The target is Sugar fermentation stimulation protein B.

Target sequence: MEQKLIDWHPADIIAALRKRGTSMAAESRRSGLSSSTLANVLTRPWPKGEMIIARAIGTEPWVIWPSRYHDPITHEFIDRSKLIRKDRRRHSKA

Starting antibody Fv, with heavy and light chains each numbered sequentially: VH: QVHLVQSGSELKKPGASVKVSCKASGYNLAKFGIKWVRQAPGQGLEWMGWISLAFDKTAYAQGFTGRFVFSLDTSVDTAFLEISSLKTEDTGIYYCATPGLRRTRGGYVYSGERDVWGRGTLVTVSS VL: QSVLTQPPSASGTPGQSVNISCSGSSSNIGRSNVYWYQQLPGTAPKLLIYRNNKRASGVPDRFSGSKSDTSASLAISGLRSEDEADYYCATADYRLGEMLFGGGTKLTVL

Here is the predicted structure of the unmutated complex.
Amino acid sequence: MEQKLIDWHPADIIAALRKRGTSMAAESRRSGLSSSTLANVLTRPWPKGEMIIARAIGTEPWVIWPSRYHDPITHEFIDRSKLIRKDRRRHSKA
Amino acid sequence: QVHLVQSGSELKKPGASVKVSCKASGYNLAKFGIKWVRQAPGQGLEWMGWISLAFDKTAYAQGFTGRFVFSLDTSVDTAFLEISSLKTEDTGIYYCATPGLRRTRGGYVYSGERDVWGRGTLVTVSS
Amino acid sequence: QSVLTQPPSASGTPGQSVNISCSGSSSNIGRSNVYWYQQLPGTAPKLLIYRNNKRASGVPDRFSGSKSDTSASLAISGLRSEDEADYYCATADYRLGEMLFGGGTKLTVL
Repeated sequence: MEQKLIDWHPADIIAALRKRGTSMAAESRRSGLSSSTLANVLTRPWPKGEMIIARAIGTEPWVIWPSRYHDPITHEFIDRSKLIRKDRRRHSKA
Repeated sequence: QVHLVQSGSELKKPGASVKVSCKASGYNLAKFGIKWVRQAPGQGLEWMGWISLAFDKTAYAQGFTGRFVFSLDTSVDTAFLEISSLKTEDTGIYYCATPGLRRTRGGYVYSGERDVWGRGTLVTVSS
Repeated sequence: QSVLTQPPSASGTPGQSVNISCSGSSSNIGRSNVYWYQQLPGTAPKLLIYRNNKRASGVPDRFSGSKSDTSASLAISGLRSEDEADYYCATADYRLGEMLFGGGTKLTVL
């Protein structure tokens, strides 16, 4: 259909947060990080930061950053959100 | 479902060029990458590389970095393989293929669970 | 010469089982998912197995895949005459940065 598997431009991410009444800095602080820390997600892969942003926007991280969630050679989907250590289990098998 | 229709057989002389087409129907080609695979007569499959709008990337396998060019024309949902300075060793069947899609809550993702392949285009290079 | 090594041929009689091996290295099979393709005479390749051991849609359960260390195997049980085809393993190689096909195995059903 219409879905493009192209990473969102950083400006579109920031705009999407503003439309939800929040900001990069606000979400960073809400997550227990310094105001500037979450912005690192815009320049490099970071599954936890990606999930924080995606949840604030109301979508999934692989919608915002398809390139980070697909193998660059095989094109297989990789659910990197399973790398986030949210509880006592350190490594979940998918 | 995606269906890939490839152009017909080509007979060429050494030194000529050829442009093989691969038209996608059923889906917008801009959502899919296209892989190209060669098979020389009586030989195995060779991965030539791929072009993907999804990841803004074109990659050629080691033996295909010179005379082989992949392109896309999204206005007609068609991928192209162009081979210049044809050699007799270029004789073979050229397949296009695309990965399948899987629905997730947030939209579609590429999946390795199935491929869609064209029927192949025979290119014969003979003096 | 193929980086992924398969026997050039294999054979069996109807009802028997065969295994087709695919040998690679730590940079490919050792790190990446293995796929298996069937190519019937005069046709395009068809995916049989993805992610080492998962059957593609419509593939009978007599086809199975496995992988151990740097090798993979396709097993075909209950051979039928329609299984006579060429079989290819495929995987990514992260040193080369490209997909690889094995050299292929011609299966004859006698």

All structures and binding outcomes here are computer predictions, not measurements.

Heavy R105P + light Y94K leaves predicted binding unchanged. Proline trades a salt bridge to target E60 for simple contact, while lysine turns a hydrogen bond to target D71 into a salt bridge but loses contact with I73. The effects may cancel. Only gains are carried forward, so the parent sequence, our best so far, stays.

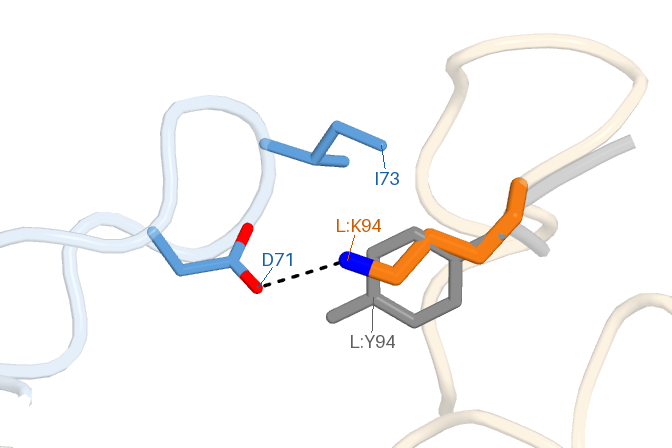
Light Y94K beside target D71 and I73, with the old side chain gray, the new one orange and target residues blue. Only one of the repeated predictions is pictured each time, with dashes for its possible hydrogen bonds; the text follows the consensus of the predictions, so the two can differ.

Heavy K31R makes no appreciable difference to the prediction. Lysine rests against target E2, whereas arginine lies against Q3 and hydrogen-bonds to the M1 backbone, apparently an even exchange.

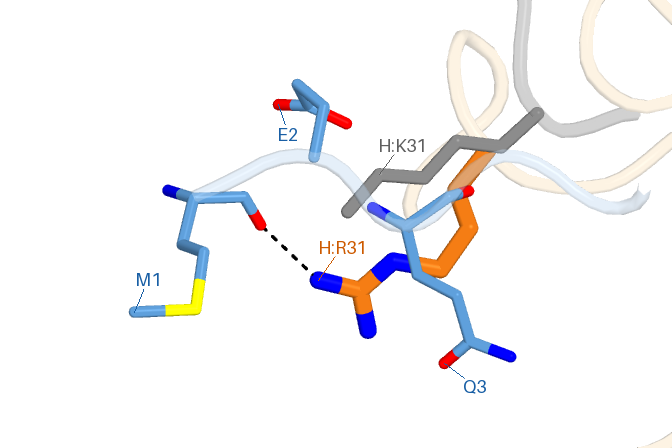
Heavy K31R with target M1, E2 and Q3.

Heavy R105K gives a predicted loss. Arginine pairs with target E60, and although lysine keeps the charge, the mutant cannot be placed reliably on the target. Charge alone seems not to make the two interchangeable.

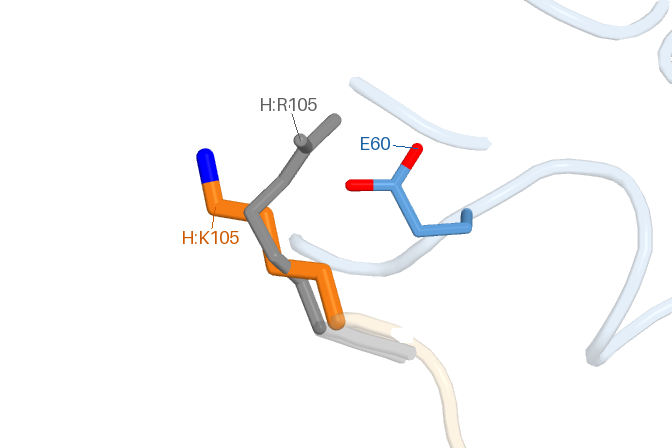
Heavy R105K with target E60.

Heavy N28T + K31R brings a predicted gain and becomes the parent sequence. Heavy position 28 makes no lasting contact before or after, and position 31 leaves target E2 to graze K4 and I6. Elsewhere, the heavy G112 backbone gains a hydrogen bond to target E76. The mutated residues' own contacts do not explain the gain.

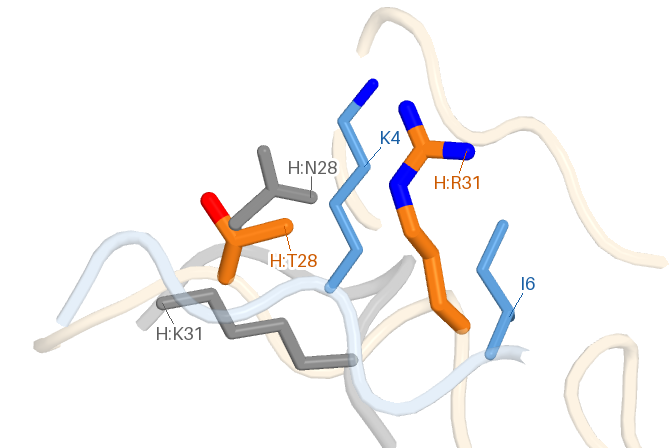
Heavy N28T + K31R near target K4 and I6, with the old binder overlaid on the new pose.

With heavy F32D + V109S, we see a predicted loss. Aspartate gives up phenylalanine's faint contacts with target L5 and H75. Valine nestles among target W62, H70 and F77, but serine only brushes F77, and the antibody shifts. Small polar groups probably suit these ring-rich surfaces poorly.

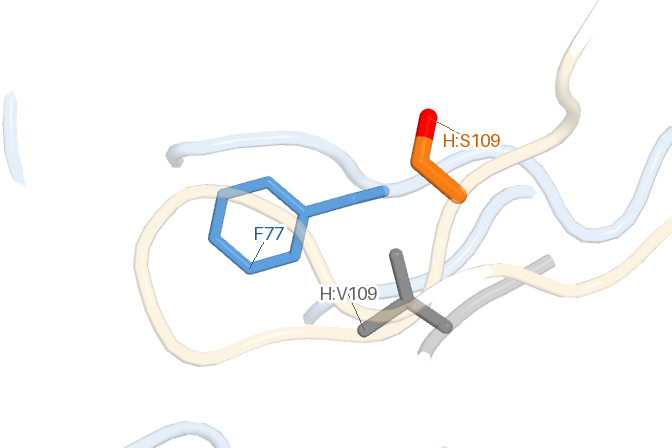
Heavy V109S near target F77, with the old binder overlaid on the new pose.

Heavy R105P + V109K yields a predicted loss. It replaces both the arginine paired with target E60 and the valine against W62, H70 and F77, and no dependable binding mode emerges. Burying lysine's charge among those rings may be costly, though its effect is not isolated.

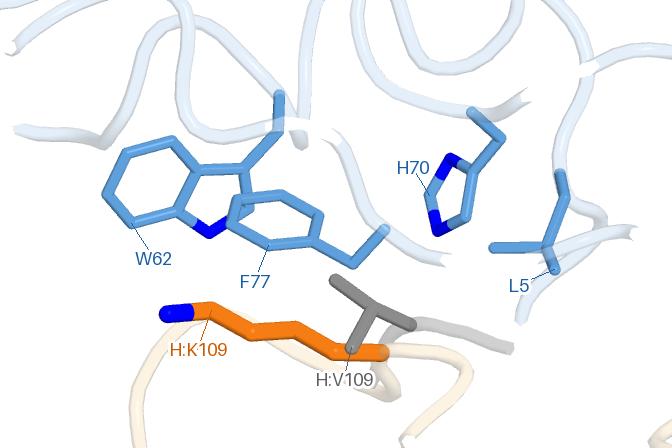
Heavy V109K with target L5, W62, H70 and F77.

For heavy F32N + light Y35E, the result is a predicted loss. The tyrosine hydrogen-bonds to target E76, so glutamate there sets two negative charges close together, which likely repel. Asparagine also drops the weak contacts with target L5 and H75, and the antibody moves.

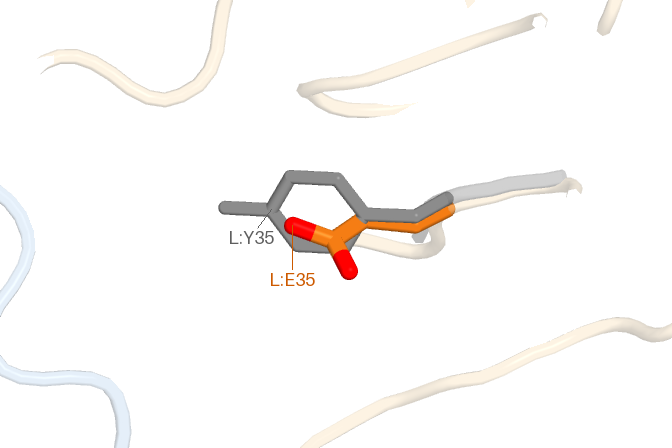
Light Y35E, with the old binder overlaid on the new pose and no target residue close enough to draw.

Heavy V109Y + D115Q is predicted to be neutral. Tyrosine keeps valine's contacts with target W62, H70 and F77 and adds L5, while heavy position 115 stays off the interface. The antibody shifts, gaining backbone hydrogen bonds to target K4 and L5 but losing the bond from heavy T104 to target W62. A large ring seems tolerable here.

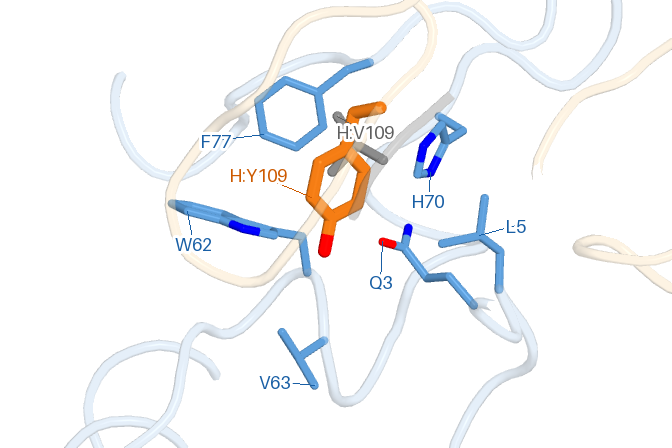
Heavy V109Y with target Q3, L5, W62, V63, H70 and F77.

Heavy V109L + S111T produces a predicted gain, and both mutations join the parent sequence. Of valine's partners, leucine keeps only target F77, and threonine, like serine, just grazes target E76. The antibody repositions, bringing heavy A30 against target E2 and heavy A54 into a backbone-to-backbone hydrogen bond with target L5. That may help, but similar shifts accompany losses, so it is not a full explanation.

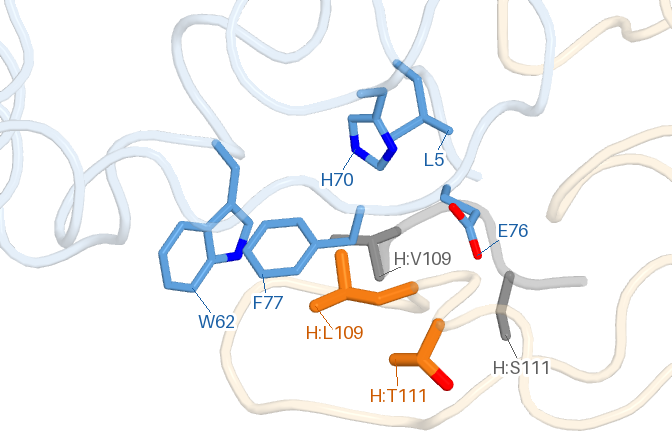
Heavy V109L + S111T with target L5, W62, H70, E76 and F77.

Heavy Y110R + light Y35R causes a large predicted loss. Both tyrosines lie against target E76, with light Y35 hydrogen-bonding to it and heavy Y110 pairing backbones with target F77. The mutant has no trustworthy placement. Arginine looks attractive beside a glutamate, but charge apparently cannot replace the fit of one or both rings.

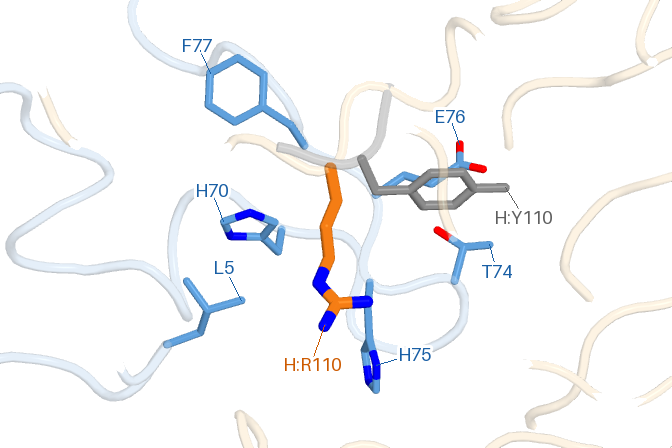
Heavy Y110R with target L5, H70, T74, H75, E76 and F77.

Light D93Y leads to a large predicted loss. Aspartate only skims target I73, yet with tyrosine the binding mode becomes uncertain. The contacts do not explain this; perhaps aspartate supports the shape of its loop.

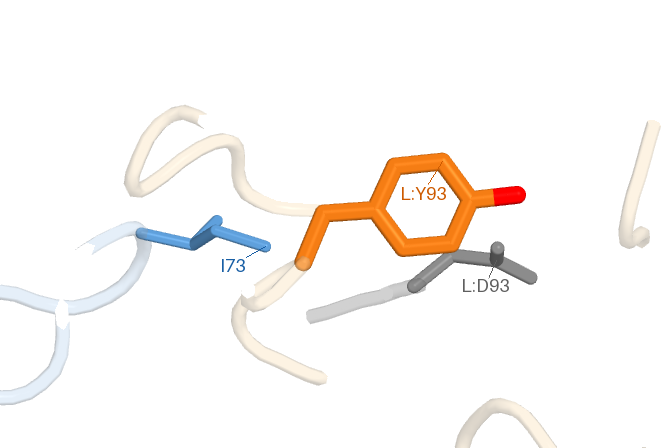
Light D93Y near target I73, with the mutant overlaid on the earlier design's pose.

Heavy T28E + light G97A comes out as a predicted loss. Heavy T28 now touches target M1, a contact glutamate loses. Light G97 sits at the edge of target I73, but alanine meets M1 instead and bonds to its backbone as the complex rearranges. New contacts need not mean a better fit.

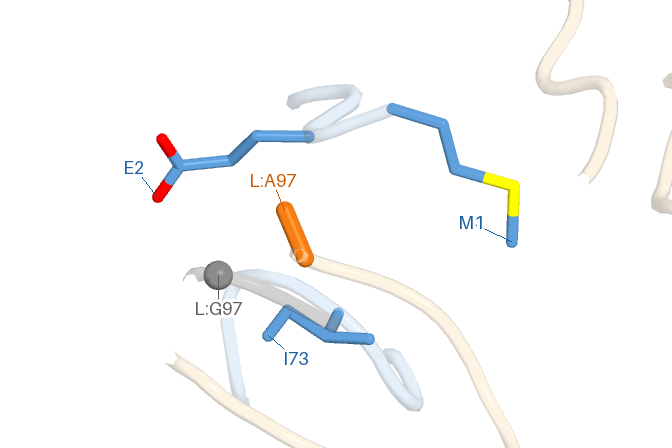
Light G97A with target M1, E2 and I73.

From heavy R31K + light R51I comes a large predicted loss. In the parent sequence, heavy R31 makes a backbone hydrogen bond to target Q3, while light R51 forms a salt bridge with target E76 and hydrogen-bonds to the F77 backbone. Isoleucine can do neither, a plausible cause, although the mutant's geometry is unresolved and lysine may contribute.

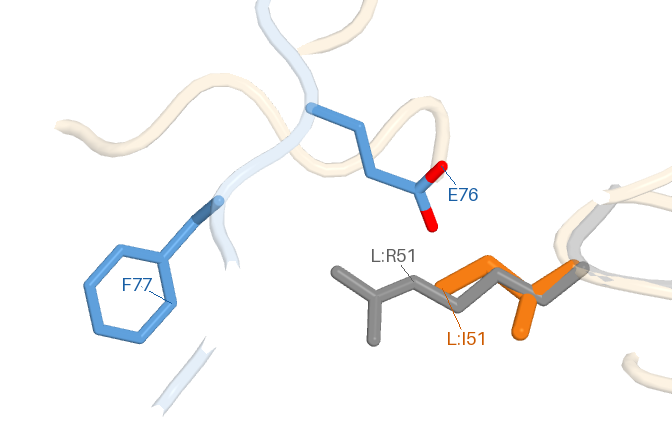
Light R51I with target E76 and F77.

Heavy A54P + G112R shows a large predicted loss. Proline, which has no backbone NH, loses alanine's hydrogen bond and close contact with target L5. Where glycine hardly reaches target E76, arginine presses against it and bonds to the T74 backbone. The antibody shifts, perhaps from the broken pairing, the added bulk or both.

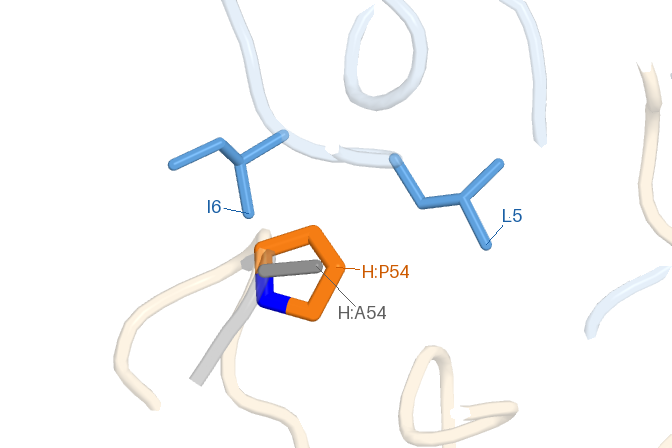
Heavy A54P near target L5 and I6, with the old binder overlaid on the new pose.

Light Y94R gives a predicted gain and enters the parent sequence. A hydrogen bond to target D71 becomes a salt bridge, and contact with I73 survives. Recall that lysine, tested alongside another mutation, makes the bridge but loses I73. Arginine's advantage may lie in doing both jobs.

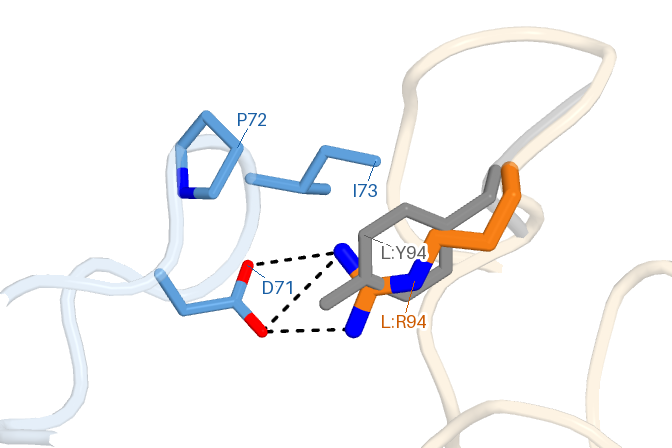
Light Y94R with target D71, P72 and I73.

With heavy S52N + G106A, predicted binding holds level. Asparagine hydrogen-bonds to target H75, where serine makes no stable contact, and alanine settles against target E60, which glycine only brushes. Neither is carried forward.

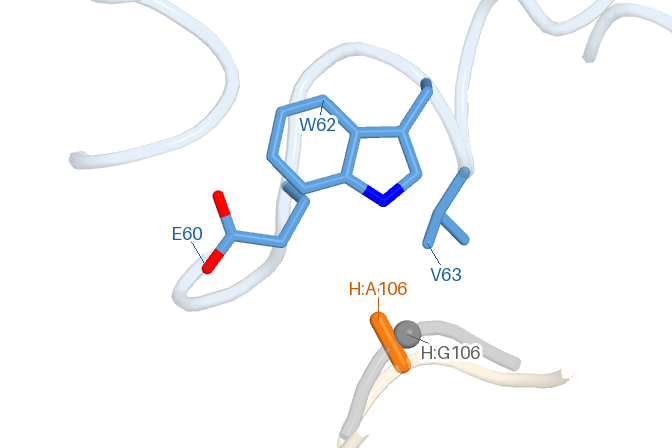
Heavy G106A with target E60, W62 and V63.

Heavy F55L + Y110N results in a predicted loss. Leucine keeps target L5 but swaps H70 for H75. Asparagine preserves the backbone pairing with target F77, but bonds to the H75 backbone instead of lying against that residue. Two backbone bonds to target Q3 also disappear, suggesting that one or both rings help seat the wider interface.

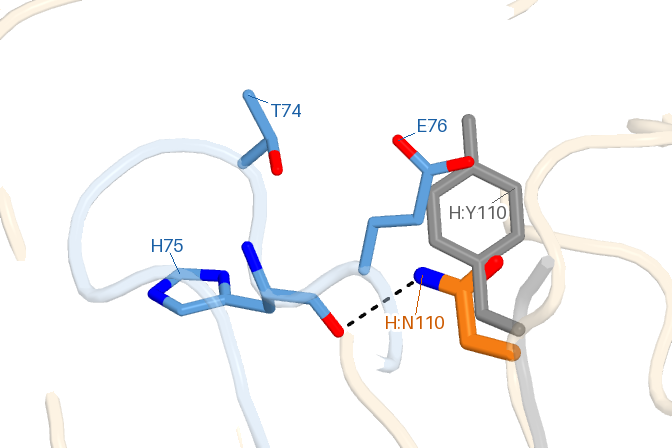
Heavy Y110N with target T74, H75 and E76.

Heavy S52N alone leaves the prediction about where it is and is not kept. Asparagine again adds a hydrogen bond to target H75 that serine lacks. The bond may merely repay the cost of taking polar groups out of water.

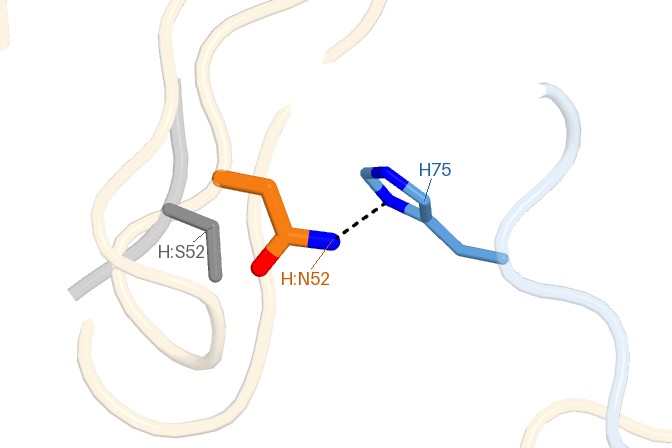
Heavy S52N with target H75.

The best design overall carries heavy N28T + K31R + V109L + S111T and light Y94R. It is a large predicted gain over the start, with moderate confidence in the modelled interface.

Final sequence: VH: QVHLVQSGSELKKPGASVKVSCKASGYTLARFGIKWVRQAPGQGLEWMGWISLAFDKTAYAQGFTGRFVFSLDTSVDTAFLEISSLKTEDTGIYYCATPGLRRTRGGYLYTGERDVWGRGTLVTVSS VL: QSVLTQPPSASGTPGQSVNISCSGSSSNIGRSNVYWYQQLPGTAPKLLIYRNNKRASGVPDRFSGSKSDTSASLAISGLRSEDEADYYCATADRRLGEMLFGGGTKLTVL

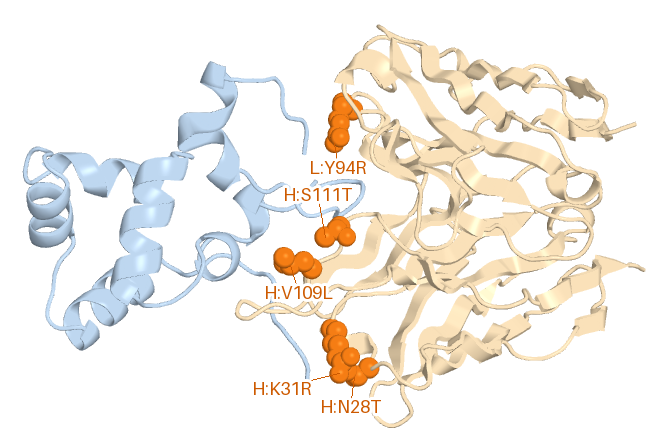
The final complex, with the target pale blue, the binder pale orange and side chains that differ from the start as orange spheres.

What does this target want? The predictions favor a binder that holds two loop segments, target H70 to F77 and M1 to I6. Around target E76, they favor hydrogen-bond donors at light N33 and Y35, a positive charge at light R51 and an aromatic ring at heavy Y110. Arginine at light 94 serves both target D71 and I73, while heavy W50 covers target H75. Heavy 109, against target F77, does best with a hydrophobic side chain, namely leucine in combination with heavy T111. Opposite target E60, arginine is preferred to lysine at heavy 105.

Along the target's N-terminus, the favored design uses backbone hydrogen bonds from heavy A30, R31 and A54, with the rings of heavy F32 and F55 against target L5.

The predictions argue against tyrosine at light 93. Less firmly, because the mutations come in pairs, they also disfavor charge at light 35, removing the arginine at light 51, serine or lysine at heavy 109, replacing the interface's aromatic rings with small polar groups, and combining proline at heavy 54 with bulk at heavy 112.